Researcher: The target is a phage portal protein from Bacillota.

Target sequence: MTVNDLIKAIAKRLKSVYPDRLIYVDEIPKAADGHHFIRCMEQKHETKLGRRRMRTYSFEVLHFKSAKDNMAFHDWAEKLYFEFEQLDVNGQVVHVSKAQAEPGDDMVFHFTFDVIVNGLIDPNSIEAMGSLKMIGGILP

Starting minibinder sequence: SHMSPKSREMQADGRAVVAEFRAAGKLELMEAFVEDEVLLLRGKAKTAEDVRELDAELPAVVRKHDQ

Predicted structure:
């Protein structure tokens, strides 16, 4: 699971909520209005006790406005809080944490959240040559 | 994974619109591309009016492929 996989999942969710709004993933004009912008602010890698590995990805969704509109902010924030409780990343459900919406300075709406990806290295789950086993399935 | 036929057509149509705007000198550096049936943009328009014109035209391209 990569940052780009997560950006795609975020963009897919934004498309489902705002099908007529453009989505930017790199640089956008400061004068843009009504668009969304997605960026990854931070990646953290942590080694936990036992054999647990944890990656935390911090994302920001920006929504640009040409004028101050607090009612639009509250409606936007309510929708994002509801729609971004979890994401579908290549068929895998990923939970969103620390979701926070703020009306930014200069009429930019900010929605920030974390995605935590946990890894577990199980010494008793060593893959035999040419096979993997999942709960409820077998990989070819 | 490979891009679906729907995504390829959406990307081609979106790129055609962006290319027209670039040829008209309305965009500095902007590209359109599709990921998982979602049109994404990166780069800059020259003016806010150019963004508004793009907003008027580009969503129709996306809606054509949402059916």
């Amino acid at each position: 699971m990569t940052v780009n996989d997560l950006i795609k999942a975020i963009a897919k969710r934004l498309k489902s909520v705002y099908p007529d709004r453009l989505i930017y993933v790199d640089e956008i004009p400061k004068a843009a209005d009504g668009h969304h912008f997605i960026r990854c602010m931070e990646q953290k890698h942590e080694t936990k006790l036992g054999r647990r590995r944890m990656r935390t990805y911090s994302f920001e969704v920006l929504h640009f406005k040409s004028a101050k509109d607090n009612m639009a902010f509250h409606d936007w924030a309510e929708k994002l809080y509801f729609e971004f409780e979890q994401l579908d990343v290549n068929g895998q459900v990923v939970h969103v944490s620390k979701a926070q919406a703020e009306p930014g300075d200069d009429m930019v709406f900010h929605f920030t959240f974390d995605v935590i990806v946990n890894g577990l290295i199980d010494p008793n789950s060593i893959e035999a040559m040419g096979s993997l086993k999942m709960i409820g399935g077998i990989l070819p | 994974s490979h891009m679906s036929p729907k995504s390829r057509e959406m990307q081609a149509d979106g790129r055609a619109v962006v290319a027209e705007f670039r040829a008209a000198g309305k965009l500095e550096l902007m590209e359109a591309f599709v990921e998982d049936e979602v049109l994404l943009l990166r780069g800059k328009a020259k003016t806010a009016e150019d963004v508004r014109e793009l907003d008027a035209e580009l969503p129709a391209v996306v809606r054509k492929h949402d059916q």

Modeller: Every structure here is computed, and every verdict on binding is a prediction drawn from it, not a measurement.

Researcher: What does the replacement Asp55Glu do?

Modeller: Asp55, in the binder's second helix, rests against target Leu22. This candidate is strongly disfavored by the calculation, and has no reliable bound pose. Glutamate keeps the charge but adds a methylene group, so the position may be sensitive to side-chain length.

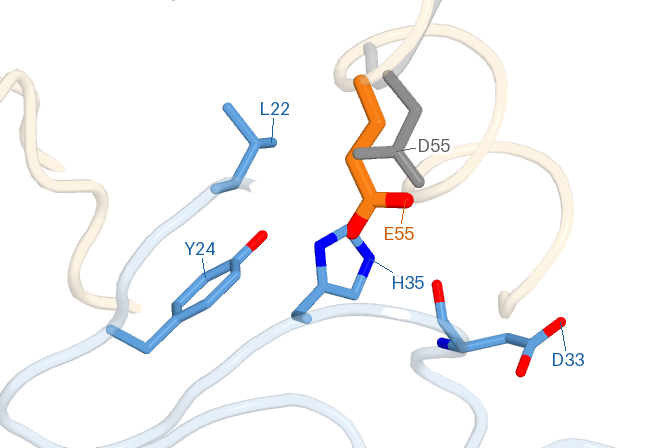
Asp55Glu is overlaid on the earlier pose, with the old side chain gray, the new one orange, and target Leu22, Tyr24, Asp33 and His35 blue. The close-ups each come from a single predicted structure, whose polar contacts are dashed; some don't hold up in repeat predictions, and the text doesn't count them.

Researcher: And Leu41Lys?

Modeller: Leu41, on the binder's second strand, packs against target Leu22 and Tyr24, while its backbone hydrogen-bonds to that of target Ile23 and Val25. With lysine, the modelled interface deteriorates sharply, and the binder cannot be placed with confidence. A charge is probably costly in this hydrophobic patch, where binder and target strands pair.

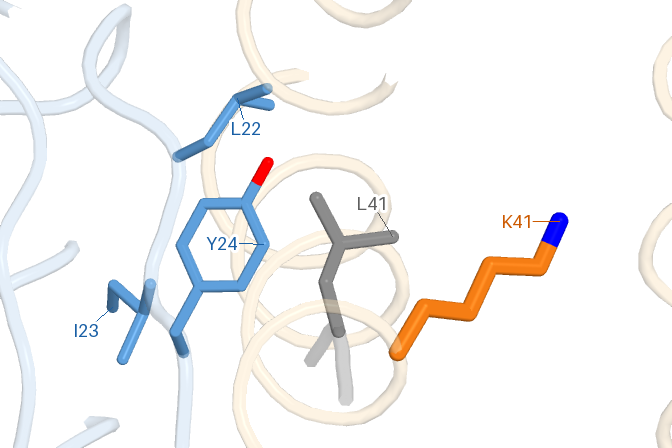
Leu41Lys is overlaid on the earlier pose beside target Leu22, Ile23 and Tyr24.

Researcher: How does Ala48Leu fare?

Modeller: Ala48, in the second helix, touches target Ala31. The calculation disfavors leucine, so the starting sequence remains the best design so far. No dependable pose emerges, though a close approach between alanines may leave little room for a larger group.

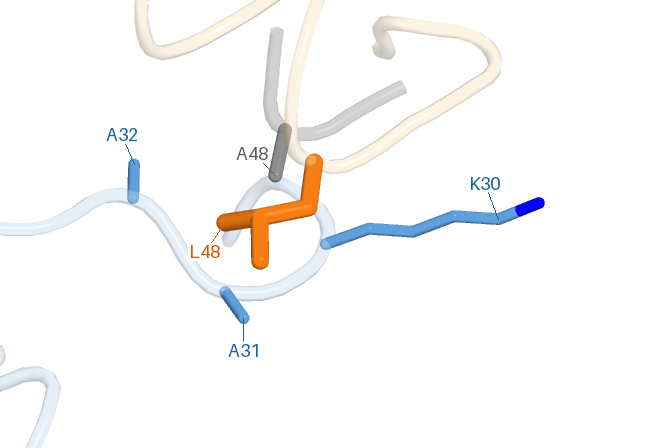
Ala48Leu is shown with target Lys30, Ala31 and Ala32.

Researcher: What about Val51Gln, a turn along that helix?

Modeller: Val51 lies against Pro29 and Ala32 in a target loop. Here the modelled interface improves greatly, making this the best design so far. Gln51 hydrogen-bonds to target Tyr24. Binder Asp55 also gains a hydrogen bond to that tyrosine and binder Lys44 meets target Pro29, while binder Leu40 loses contact with target Val25. The longer, polar side chain plausibly gives the tyrosine a partner that valine cannot supply.

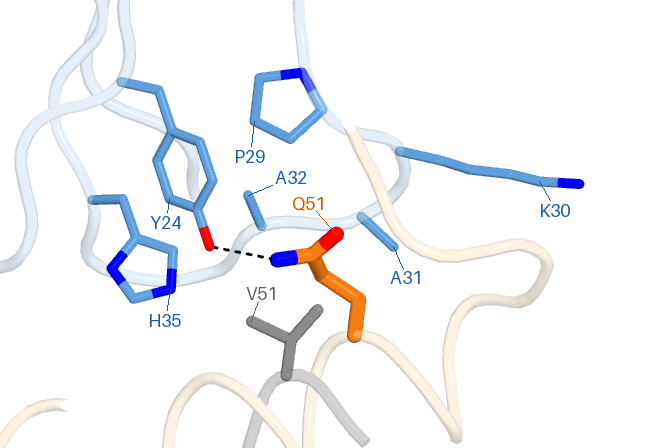
Val51Gln appears among target Tyr24, Pro29, Ala32 and His35.

Researcher: With Gln51 carried forward, what does Leu58Tyr do?

Modeller: Leu58 is another helix residue leaning on target Leu22. Tyrosine is heavily disfavored by the calculation, leaving no trustworthy pose. Its rigid ring and hydroxyl may fit poorly among the binder side chains gathered around that leucine.

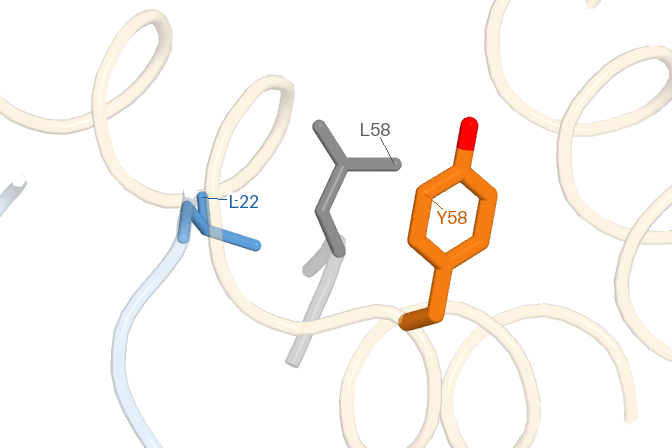
Leu58Tyr is overlaid on the earlier pose next to target Leu22.

Researcher: What happens with Met30Arg?

Modeller: Met30, on the binder's first strand, lies against target Tyr24. The modelled interface deteriorates markedly. Arg30 forms a salt bridge with target Asp26, and binder Gln51 reaches target Pro29. However, binder Phe33 leaves target Val25, and binder Asp55 loses a hydrogen bond to target His35. The new charge pair apparently cannot make up for the lost packing and hydrogen bonding.

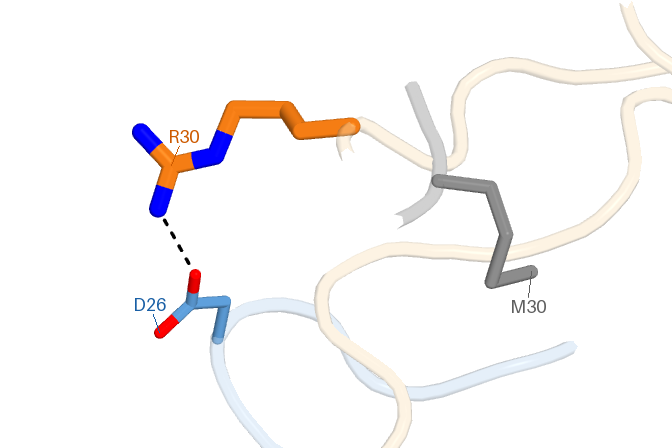
Met30Arg is shown near target Asp26, with the old binder overlaid on the new pose.

Researcher: And Lys44Met?

Modeller: Lys44, on the second strand, rests on target Pro29. The modelled interface is essentially unchanged, and the replacement is not kept. Met44 touches target Pro29 and Lys30. Since a neutral chain of similar shape does about as well, lysine's hydrocarbon stem probably matters more than its charge.

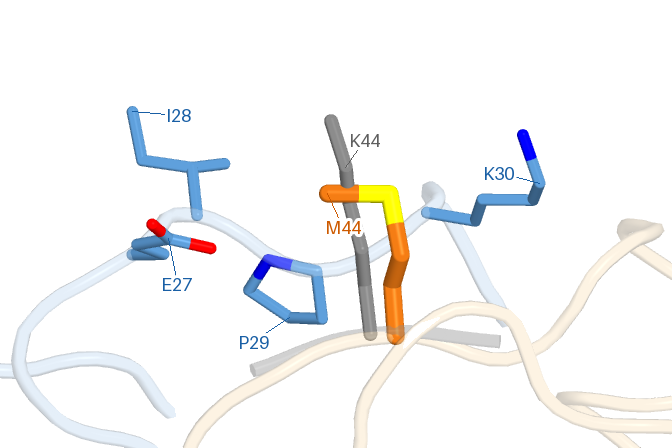
Lys44Met appears alongside target Glu27, Ile28, Pro29 and Lys30.

Researcher: How about Lys44Tyr?

Modeller: This replaces the same lysine on target Pro29, and the calculation strongly disfavors it. The binder's placement becomes uncertain. Set beside methionine, the result suggests that this spot accepts a slender, flexible chain more readily than a broad ring.

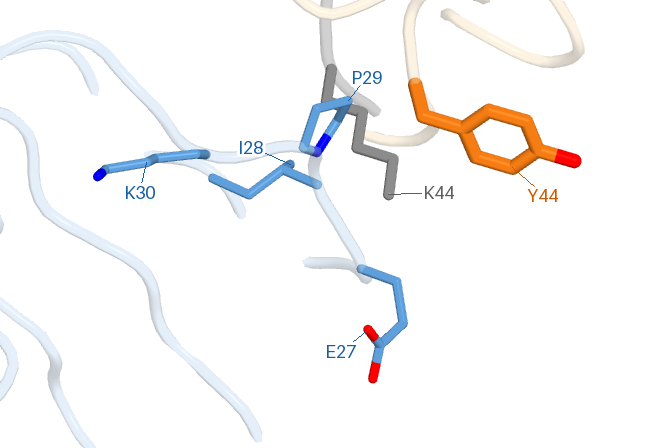
Lys44Tyr is shown with target Glu27, Ile28, Pro29 and Lys30.

Researcher: What does Gln51Tyr give?

Modeller: Binder Gln51 hydrogen-bonds to target Tyr24. Relative to the best design so far, the modelled interface deteriorates. Tyr51 spreads over target Tyr24 and the loop from Pro29 to Ala32, hydrogen-bonding to the backbone of Lys30. Meanwhile binder Met30, Lys44 and Asp55 lose their packing against target Tyr24, Pro29 and Leu22, respectively. The ring seems to make its contacts at its neighbors' expense.

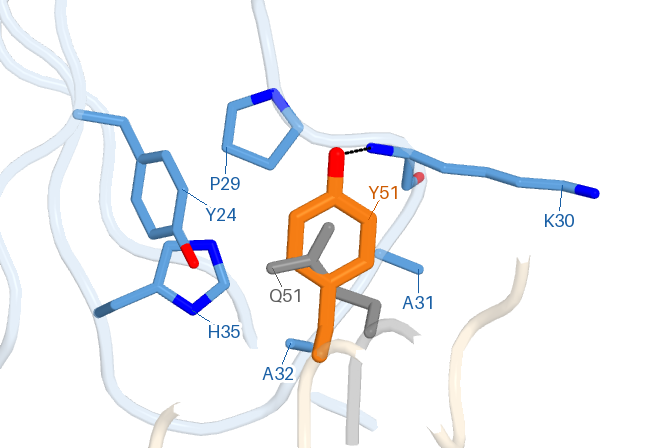
Gln51Tyr appears among target Tyr24, Pro29, Lys30, Ala31, Ala32 and His35.

Researcher: And Arg42Tyr?

Modeller: Arg42, on the second strand, touches target Val25 and forms a salt bridge with target Asp26. This candidate is disfavored by the calculation. Tyr42 lies against both residues but cannot form the salt bridge. Binder Gln51 gains contact with target Pro29, while binder Met30 comes away from target Tyr24. Losing the charge pair is a likely cause, perhaps along with that lost packing.

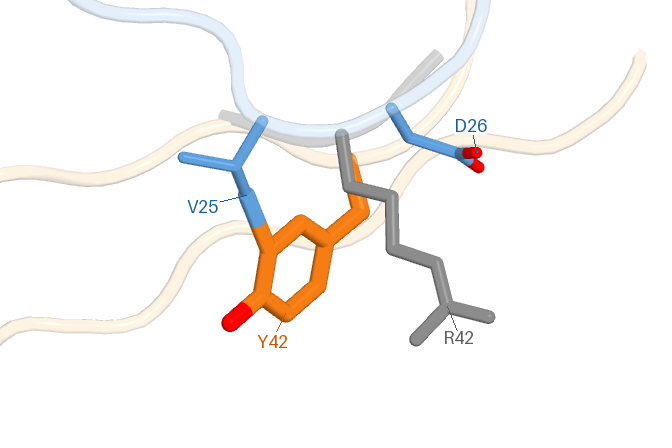
Arg42Tyr is shown beside target Val25 and Asp26.

Researcher: What is the prediction for Asp55Trp?

Modeller: In the best design so far, Asp55 touches target Leu22 and hydrogen-bonds to target Tyr24 and His35. The modelled interface deteriorates severely with tryptophan, and no convincing pose remains. A bulky indole is unlikely to reproduce those bonds. Together with the earlier glutamate result, this points to a need for a short side chain.

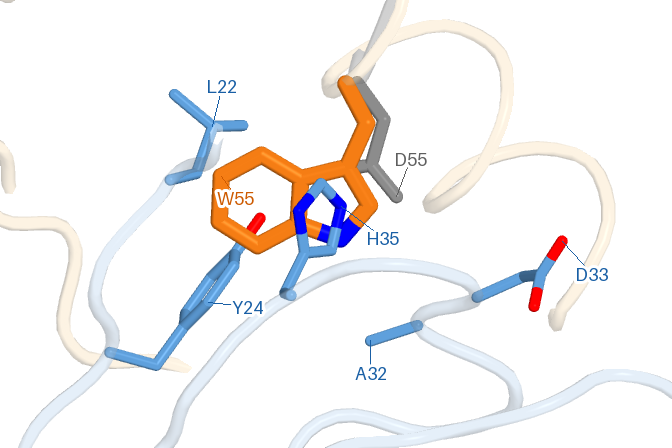
Asp55Trp is overlaid on the earlier pose near target Leu22, Tyr24, Asp33 and His35.

Researcher: How does Lys46Leu compare?

Modeller: Lys46, in a binder loop, only grazes target Lys30. Leucine is strongly disfavored by the calculation, with no reliable placement of the binder. So slight a contact does not explain so large an effect.

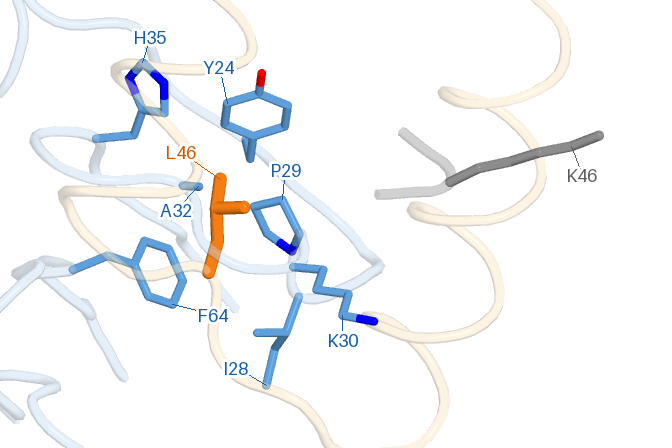
Lys46Leu is overlaid on the earlier pose near target Tyr24, Ile28, Pro29 and Lys30.

Researcher: What about Leu41Asp?

Modeller: Binder Leu41 covers target Leu22 and Tyr24 at the strand pairing. The modelled interface deteriorates greatly, and the pose is unresolved. Aspartate removes hydrophobic surface, adds a charge that prefers water and generally suits strands poorly, any of which could contribute.

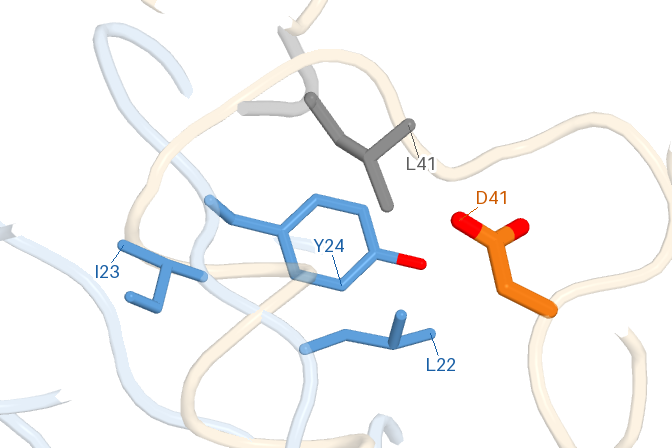
Leu41Asp is overlaid on the earlier pose with target Leu22, Ile23 and Tyr24.

Researcher: And Leu39Glu?

Modeller: Leu39, on the same binder strand, just brushes target Ile23. The calculation heavily disfavors glutamate and yields no dependable pose. The contacts alone do not account for this, although the leucine might help hold the binder's own fold together.

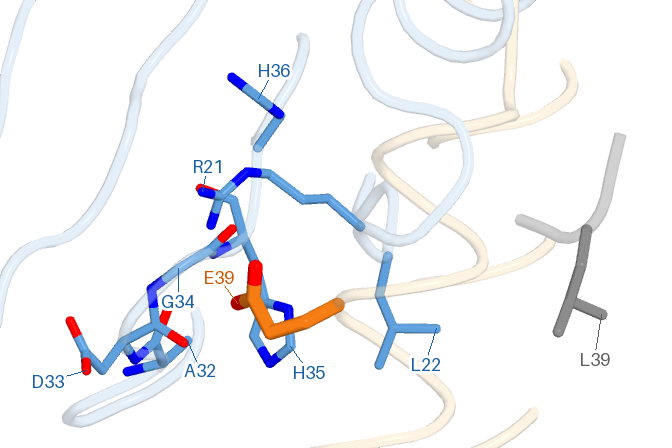
Leu39Glu is overlaid on the earlier pose near target Arg21, Leu22, Asp33 and His35.

Researcher: What does Leu41Arg do?

Modeller: It replaces the leucine lying against target Leu22 and Tyr24. Arginine is strongly disfavored by the calculation, and the binder has no well-defined placement. Lysine, aspartate and arginine all fare alike, suggesting that this site needs hydrophobic packing and tolerates neither sign of charge.

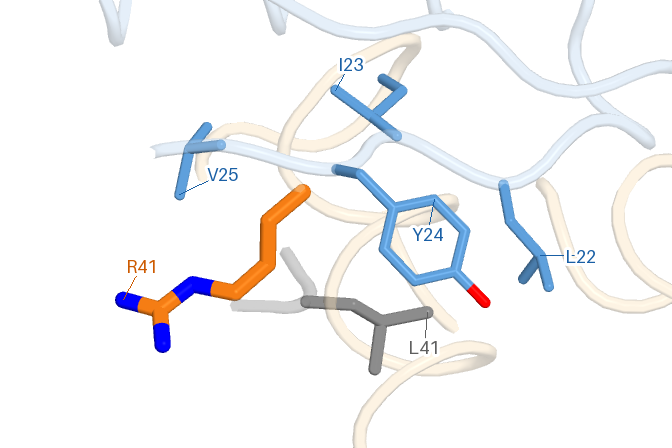
Leu41Arg is overlaid on the earlier pose beside target Leu22, Ile23, Tyr24 and Val25.

Researcher: How about Leu29Ser?

Modeller: Leu29, on the binder's first strand, makes only glancing contact with target Glu27. The modelled interface improves, and this candidate becomes the best design so far. Ser29 hydrogen-bonds to Glu27, and binder Gln51 gains contact with target His35. A small hydroxyl probably suits the acidic neighbor better than a hydrocarbon does.

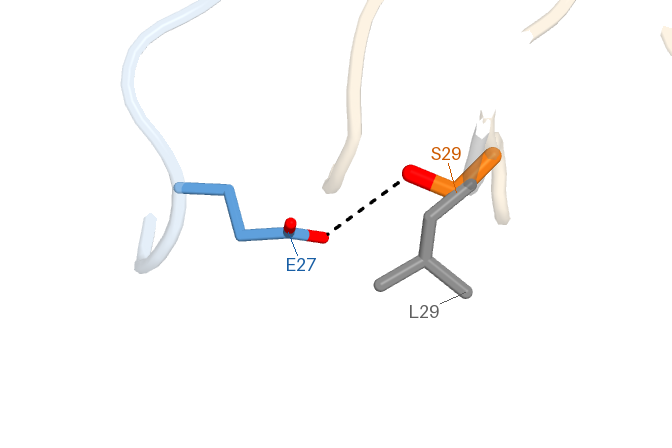
Leu29Ser is shown next to target Glu27.

Researcher: Which design ranks highest overall?

Modeller: The one carrying Val51Gln and Leu29Ser. It is strongly favored by the calculation over the start, and its interface is predicted with confidence.

Its sequence is: SHMSPKSREMQADGRAVVAEFRAAGKLESMEAFVEDEVLLLRGKAKTAEDQRELDAELPAVVRKHDQ

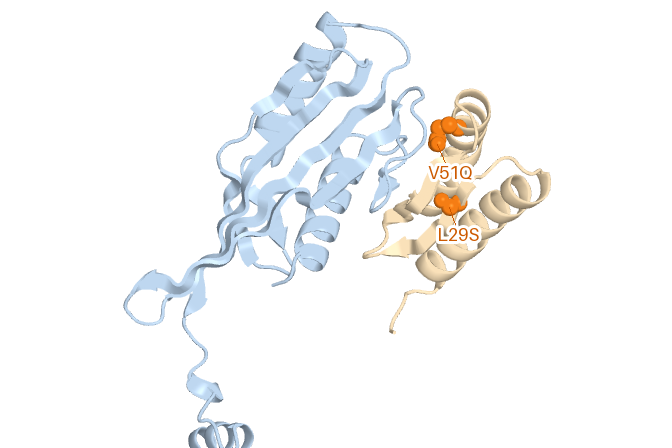
The whole complex shows the target pale blue and the binder pale orange, with Ser29 and Gln51 as orange spheres.

Researcher: What does this target want from a binder?

Modeller: The predictions favor a binder strand paired with the backbone of target Ile23 and Val25, with hydrophobic Leu41 against target Leu22 and Tyr24. Around it, they favor nonpolar Met30 on target Tyr24 and Leu58 on target Leu22.

They also favor polar groups of suitable reach: binder Gln51 bonding to target Tyr24, short Asp55 to target His35, Ser29 to target Glu27, and positive Arg42 pairing with target Asp26. Binder position 44 accepts a flexible lysine or methionine against target Pro29. In the model, binder Val38 rests on the target's helix, and binder Glu35, Arg63 and Asp66 form salt bridges with target Lys8, Asp20 and Lys15, respectively, though no candidate tests these positions.

The predictions argue against charge at binder positions 30, 39 and 41, aromatic rings at 42, 44, 51, 55 and 58, and extra bulk at 48 or 55. They also favor keeping binder Leu39 and Lys46, however little those residues appear to touch the target.